# Fitting a helical minibinder to an acidic face of a DUF2283 protein

A methionine lay on a strand of the target, offering a flexible, nonpolar side chain in a site rich in aspartates and glutamates. That target was a DUF2283 domain-containing protein from Actinomycetes, and its partner was a 93-residue helical minibinder. All structures here were computed, and each swap's effect was inferred from those predictions rather than measured.

The target sequence: MFIEARIPLVCSYDSDADAAYIYLDHPIPAGAAEQLVPFEPEDGMFNLDLNADGHVLGVEIIGARKYLPPALLQAILAQSQDTNE

The starting binder: SPALRRLVRAAAREALAKVLEAKGETISDEKFDEYVEAIVNAVMEEVAREGLDQAREIRRAQTAKAHRRGIIEDEDLVLFSRTVRDVFEAAKQ

Backbone model:
Amino acid sequence: MFIEARIPLVCSYDSDADAAYIYLDHPIPAGAAEQLVPFEPEDGMFNLDLNADGHVLGVEIIGARKYLPPALLQAILAQSQDTNE
Amino acid sequence: SPALRRLVRAAAREALAKVLEAKGETISDEKFDEYVEAIVNAVMEEVAREGLDQAREIRRAQTAKAHRRGIIEDEDLVLFSRTVRDVFEAAKQ
């Protein structure tokens, strides 16, 4: 069975570091990330944070100006979405 | 720990030198030292934290700080982040 849904997610972007974070669980409790799985494309570094059970807590995208779809980055910058915890 | 900071600095100098050589670039001794100290500061603050999520946030914040201070440029942001991580991993050994 294929299912499609609209799920609002918390995202952050630090323009000084060119680093975005897409939360799959928010907030992430301190110390919950027990494993980091990196992928390093040209001019980027992406990191998956995993908890002790192997669930993906979030995705860090360093090099976000290059690697995030422009529509998503613009939506984050506009802060027109719900950004409160 | 002053002893740990000296080890981290040595690792940072070696890592940065290798990256610059691989890119075929040279920079002034002053710029090199500033870059190294930015790496050292980031690693030392990251080491002071427990948990990978806290360490990640410190690395991001230190990268942003170095950029705002003009120590690194836009095109160096990924390189700086990777270098800090590599030096941090070496320091954990």

The binder faced the target mainly with helices 3 and 4. Helix 3 ran past target Asp14, Asp16 and Ala17, while helix 4 covered target Met45 and nearby Glu40. Each variant carried binder swaps made on the best design so far, the incumbent, and was compared with it.

## R68M + R82I

The R68M + R82I variant was predicted to bind worse. On helix 3, Arg68 had formed a salt bridge with target Asp16. On helix 4, Arg82 had rested against target Glu40 and Met45 and hydrogen-bonded to the backbone of Pro41 and Gly44. Neither nonpolar side chain could supply those polar links, but the variant had no reliable pose to confirm that explanation.

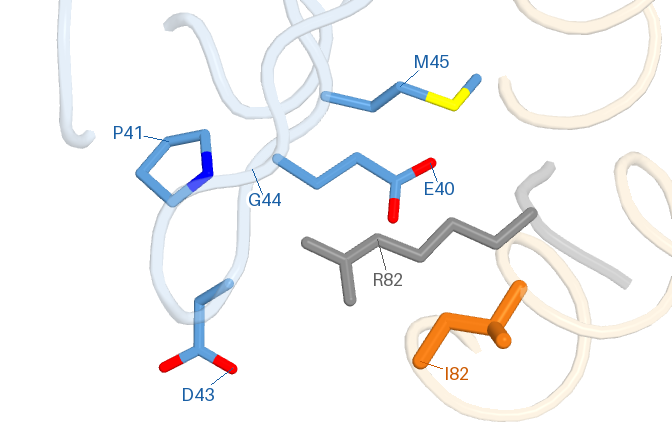
R82I laid onto the starting pose near target Glu40, Pro41, Gly44 and Met45, with the old side chain gray, the new one orange and target residues blue. These views use one predicted model apiece and draw its polar contacts as dashes; a bond that most other predictions lack is treated as absent in the text.

## V78S + S81V + R85F

Together, V78S + S81V + R85F ranked worse. Along helix 4, Val78 had touched target Asp43, Gly44 and Ile62, Ser81 had also met Ile62, and Arg85 had paired with target Glu40. The model could not place this variant with confidence, and the effects of altered packing and lost charge could not be separated.

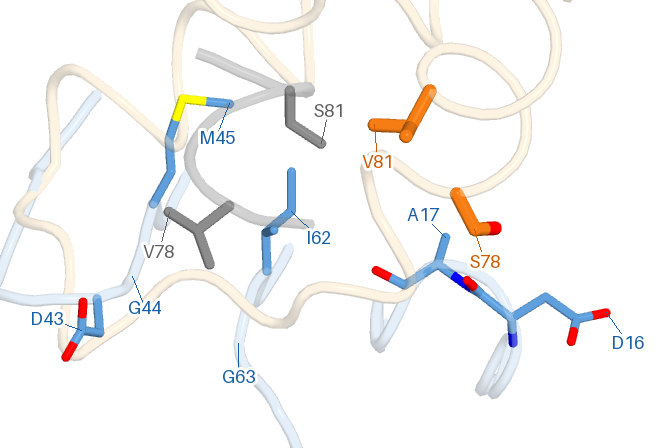
V78S and S81V overlaid on the starting pose, near target Asp43, Gly44 and Ile62.

## A64M + V78A + R82Q

Predicted affinity was lower for A64M + V78A + R82Q. Ala64, on helix 3, had sat against target Asp16, so the swaps added bulk there while trimming Val78 and neutralizing Arg82 on helix 4. Any of these might have hurt, and the new contacts were uncertain.

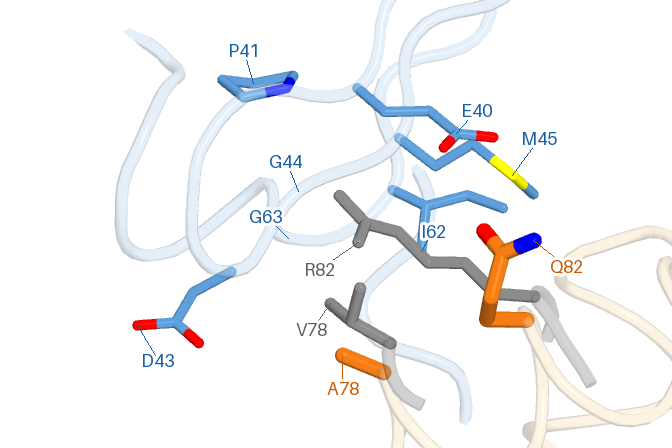
R82Q and V78A on the starting pose, beside target Glu40, Gly44, Met45 and Ile62.

## R85L

On its own, R85L was predicted to be deleterious. Leucine could not reproduce the salt bridge from Arg85 to target Glu40, and no dependable pose emerged. The starting design may have relied on that pairing, or a branched side chain may have fitted poorly.

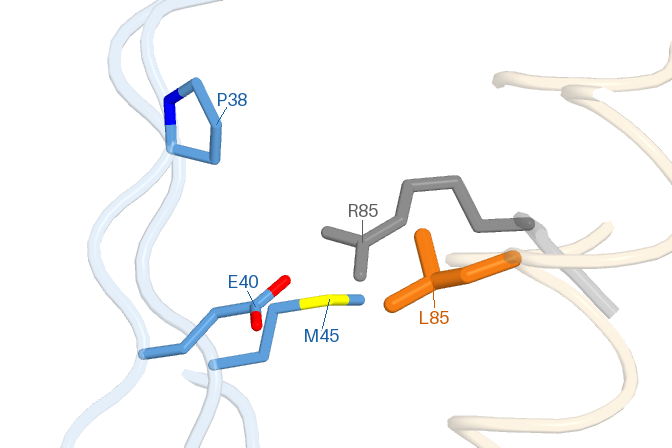
R85L superimposed on the starting pose, with target Pro38, Glu40 and Met45.

## E57D + R85P

With E57D + R85P, the design was less likely to bind, by the model. Glu57 on helix 3 had only grazed target Tyr23. Proline removed the charge facing target Glu40 and, lacking a backbone amide hydrogen, may have disturbed helix 4. The pose was too uncertain to check this.

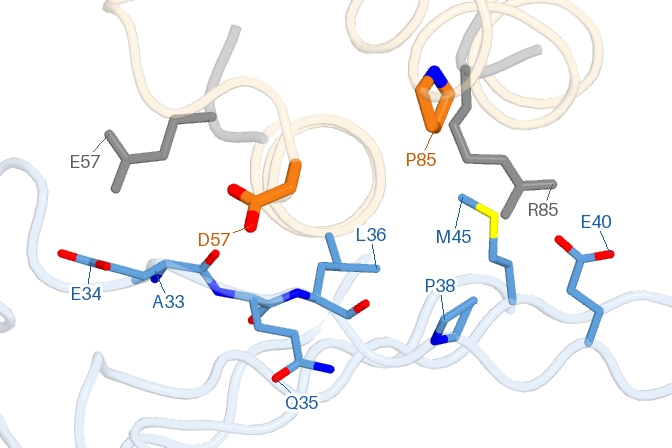
R85P and E57D on the starting pose, with target Gln35, Leu36, Glu40 and Met45.

## D53T + D74E

The D53T + D74E variant was predicted to bind better and became the incumbent. In the loop before helix 3, Asp53 had hydrogen-bonded to the backbone of target Gly31, whereas threonine simply rested against it. On helix 4, Glu74 kept the salt bridge to target Arg65 with a longer side chain.

Elsewhere, binder Leu52 left target Ala33, Glu34 and Gln35, and binder Arg85 gained contact with target Met45. Shedding a negative charge near an acidic surface may have helped, though neither swap was tested alone.

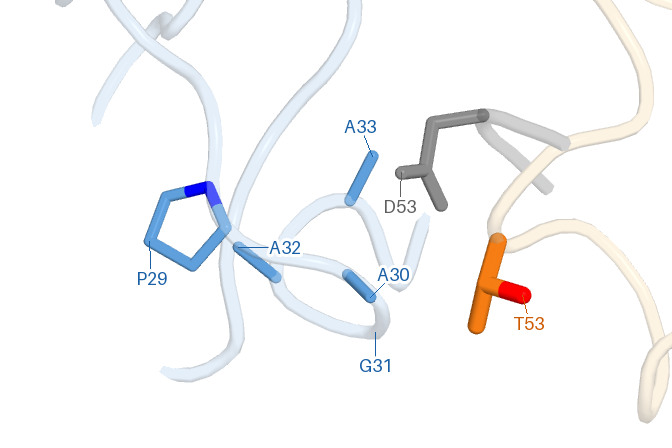
D53T beside the target stretch from Pro29 to Ala33.

## R59K

R59K ranked far worse. In the incumbent, Arg59 on helix 3 formed a salt bridge with target Glu60; with lysine, the model found no convincing pose. Because the positive charge was retained, the likely loss was arginine's reach or its broad, hydrogen-bonding guanidinium group.

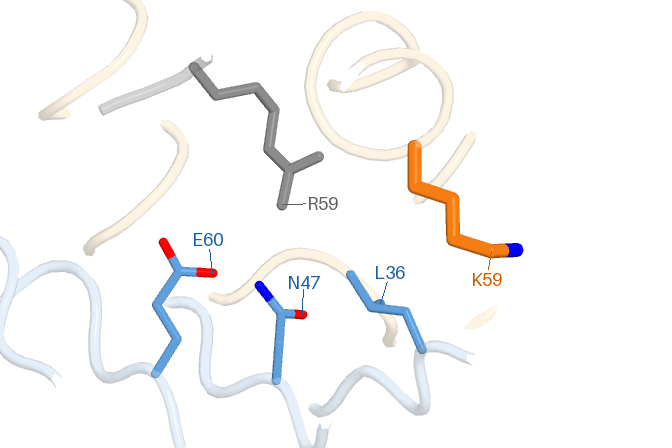
R59K laid onto the incumbent's pose, near target Leu36, Asn47 and Glu60.

## A64L + V78F

Predicted affinity fell sharply with A64L + V78F. Both swaps enlarged residues that already touched the target, Ala64 at target Asp16 and Val78 by target Asp43 and Gly44. Crowding was a plausible cause, although no trustworthy pose showed it.

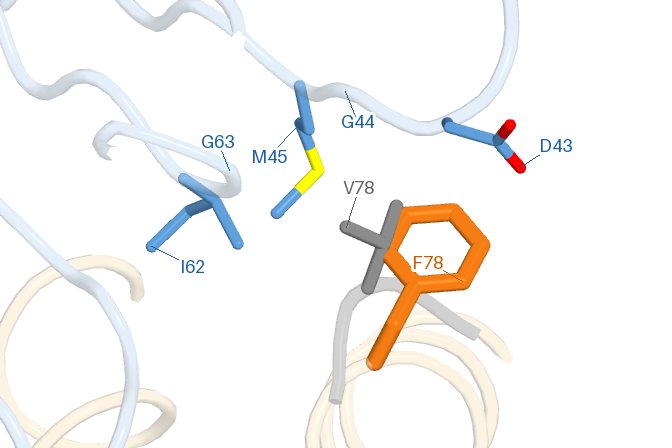
V78F overlaid on the incumbent's pose, beside target Asp43, Gly44 and Ile62.

## T53S + R59K + H67R

The T53S + R59K + H67R variant was predicted to bind far worse, and its placement was unresolved. Thr53 had touched target Gly31, and His67 on helix 3 had hydrogen-bonded to the backbone of target Asp16. R59K had already caused a large drop alone, so little could be learned about the other swaps.

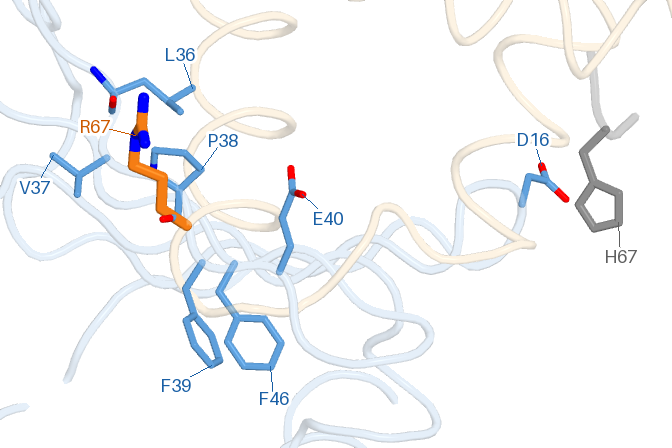
H67R on the incumbent's pose, with target Asp16 and the stretch from Leu36 to Glu40.

## A55P

A55P was predicted to bind far better and was carried forward. Neither alanine nor proline made a lasting target contact from this position near the start of helix 3, but their neighbours changed. Binder Gln54 gained a hydrogen bond to the backbone of target Ile28, and binder Arg56 gained packing and a hydrogen bond with target Tyr23. Arg56 also gave up its salt bridge to target Asp49 and its contact with Glu60, while binder Val78 left target Ile62.

Proline often suits a helix's first turn, where its missing amide hydrogen costs little. Its rigid ring may have steadied the junction of loop and helix in a favorable orientation.

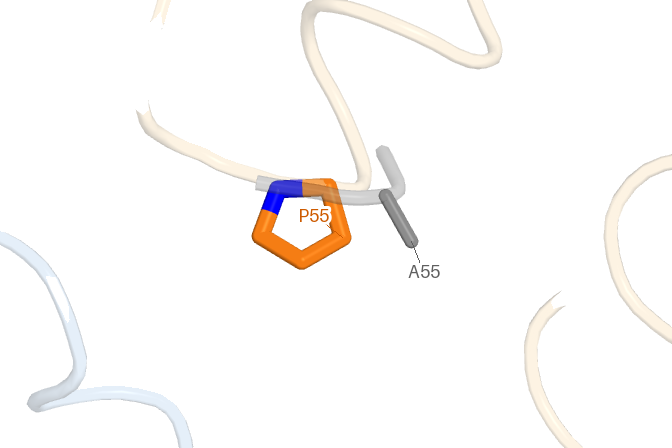
A55P on the binder, with no target residue close enough to be drawn.

## K31E + R56H + Q62M

K31E + R56H + Q62M ranked better, giving a new incumbent. Like the arginine before it, His56 lay against target Tyr21 and Tyr23 and hydrogen-bonded to Tyr23. Position 31 on helix 2 and position 62 on helix 3 had no persistent target contact before or after, and binder Arg60 lost touch with target Ala19. A compact ring may have suited the tyrosines, but the contacts did not explain the gain or single out a swap.

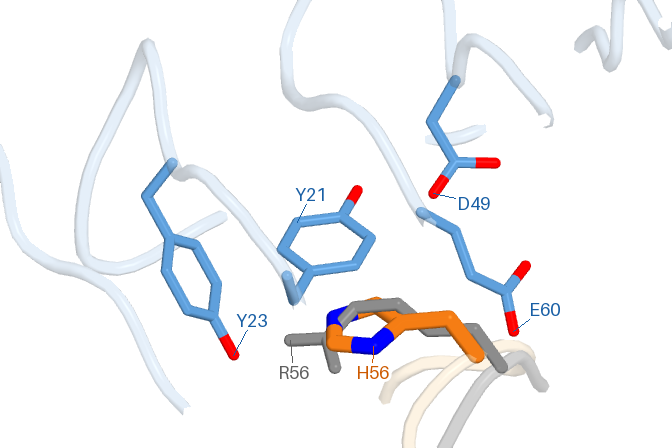
R56H among target Tyr21, Tyr23, Asp49 and Glu60.

## H67Y + R68H + E89Q

The H67Y + R68H + E89Q combination was predicted to be neutral and was not kept. Tyr67 still touched target Asp16 but lost the backbone hydrogen bond, while His68 replaced the salt bridge to that aspartate with a hydrogen bond. On helix 4, Gln89 stayed against target Leu36. Target Asp16 apparently accepted different arrangements of partners.

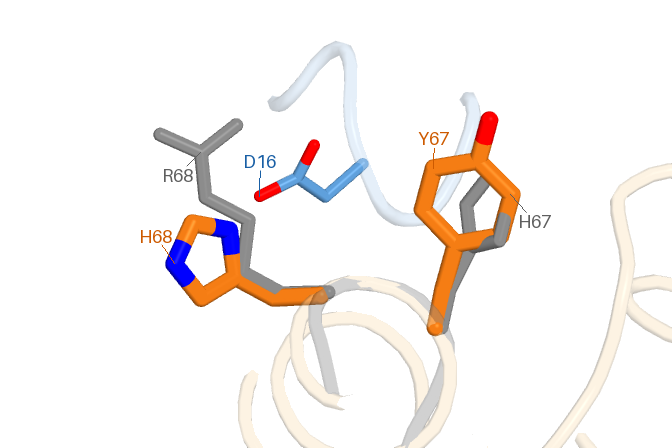
R68H and H67Y around target Asp16.

## E74G + R85M

Predicted affinity was about the same with E74G + R85M, so the incumbent stayed. Glycine lost the salt bridge to target Arg65 but also removed a negative charge close to target Asp18, perhaps an even trade. Met85 kept arginine's packing against target Leu36 and Met45, without its salt bridge to Glu40 or hydrogen bond to Asn47.

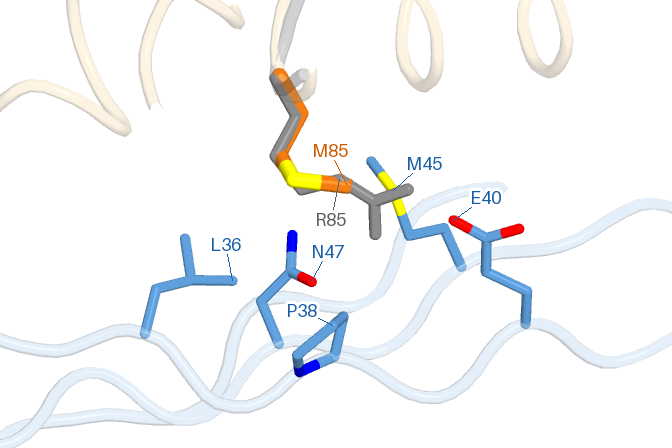
R85M with target Leu36, Glu40, Met45 and Asn47.

## R82M

R82M ranked about level with the incumbent and was set aside. Methionine preserved the contacts with target Glu40 and Met45 but dropped the hydrogen bonds to the backbone of Pro41 and Gly44. In this design, packing by a long side chain seemed sufficient.

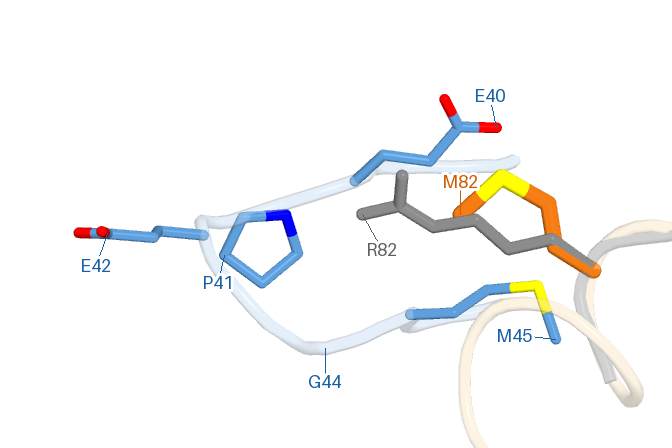
R82M beside target Glu40, Pro41, Gly44 and Met45.

## R85Q

R85Q left the design about as likely to bind, by the model, and was not adopted. Glutamine still met target Leu36 and Met45 and hydrogen-bonded to Asn47. The salt bridge to target Glu40 disappeared, as did contact between binder Ser81 and target Ile62. That bridge therefore looked dispensable here, and the earlier R85L penalty may have reflected leucine's shape or a less forgiving starting design.

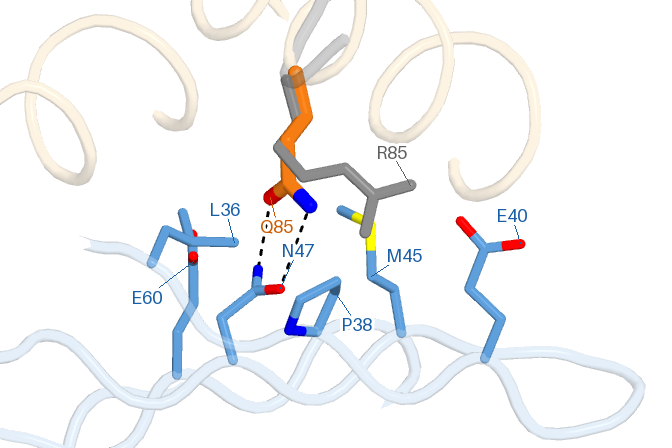
R85Q near target Leu36, Glu40, Met45 and Asn47.

## T63M

The T63M swap was predicted to be neutral, leaving the incumbent in place. From helix 3, methionine kept threonine's contact with target Ala17 and also reached Ile62. The added nonpolar contact brought no evident advantage.

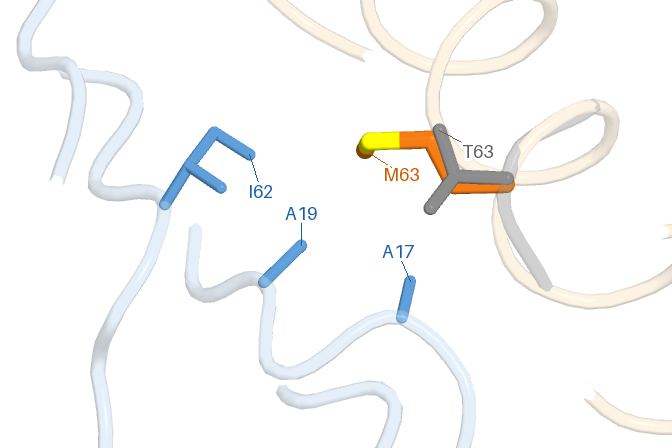
T63M with target Ala17, Ala19 and Ile62.

## A64L + E74M

A64L + E74M was predicted to bind worse. Leu64 reached target Asp14 as well as Asp16, and binder Arg60 regained target Ala19, but binder His67 and Arg68 lost their packing against Asp16. Met74 touched target Arg65 without a salt bridge. Since losing Glu74 had been tolerated alongside R85M, leucine wedging against the target loop was the likelier cause, though it was not isolated.

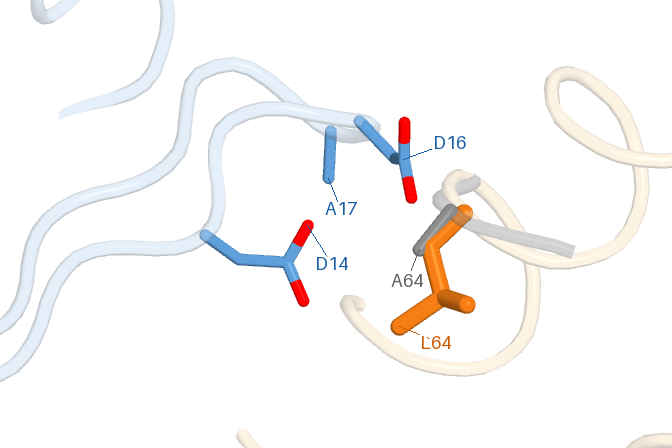
A64L next to target Asp14, Asp16 and Ala17.

## Y35H + E75D

The ranking hardly moved with Y35H + E75D, and neither swap was retained. Position 35 on helix 2 and position 75 on helix 4 made no stable target contact in either form, consistent with that result.

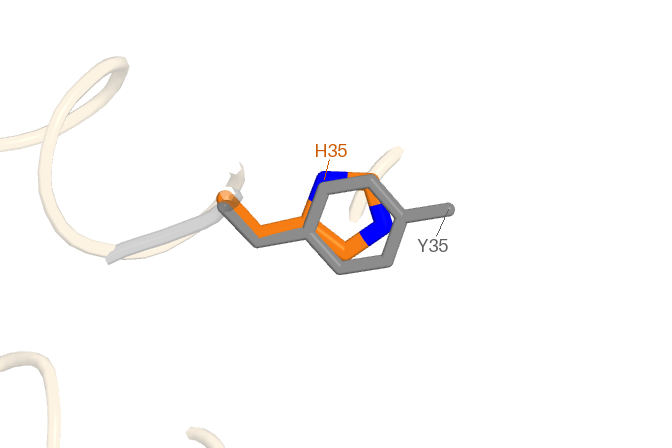
Y35H on the binder, with no target residue near enough to appear.

## L77I

L77I was predicted to bind about as well as the incumbent, which stayed. On helix 4, isoleucine touched target Ala17 just as leucine had, and binder Arg60 regained target Ala19. Either nonpolar isomer seemed to fit.

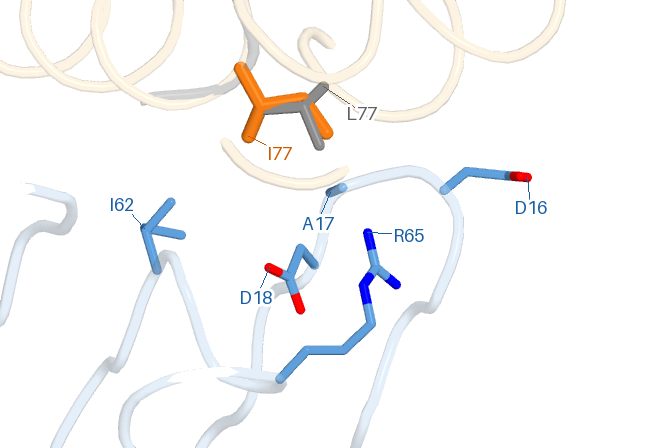
L77I near target Ala17, Asp18, Ile62 and Arg65.

## The final design and what this target wants

The best design combined K31E + D53T + A55P + R56H + Q62M + D74E. It ranked far better than the start, and its interface was predicted with confidence.

The final binder: SPALRRLVRAAAREALAKVLEAKGETISDEEFDEYVEAIVNAVMEEVAREGLTQPHEIRRAMTAKAHRRGIIEEEDLVLFSRTVRDVFEAAKQ

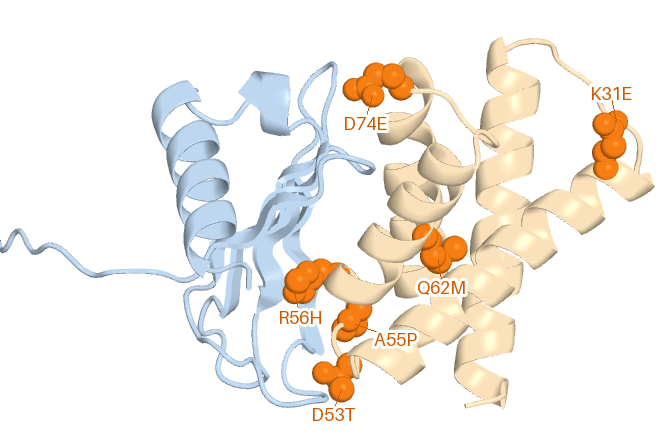
The whole final complex, with the target pale blue, the binder pale orange and side chains that differ from the start as orange spheres.

On helix 3, the predictions most clearly favored proline at binder position 55, probably for its backbone shape, and arginine rather than lysine at 59, opposite target Glu60. They also favored a combination that put histidine at 56 against target Tyr21 and Tyr23, and another pairing Thr53 with Glu74. Binder Arg60 bridged to target Asp14 but was never varied, while target Asp16 was met by small Ala64 and hydrogen-bond donors at 67 and 68.

On helix 4, the predictions favored compact Val78, a nonpolar residue at 77, and long side chains at 82 and 85 over target Met45. In the improved design, methionine served at either of those last positions and glutamine at 85, suggesting that coverage mattered more there than charge.

Beyond lysine at 59, the predictions argued against bulk at 64, replacing Val78, and leucine or proline at 85. Of these, only leucine at 85 was tested alone, and only in the starting design.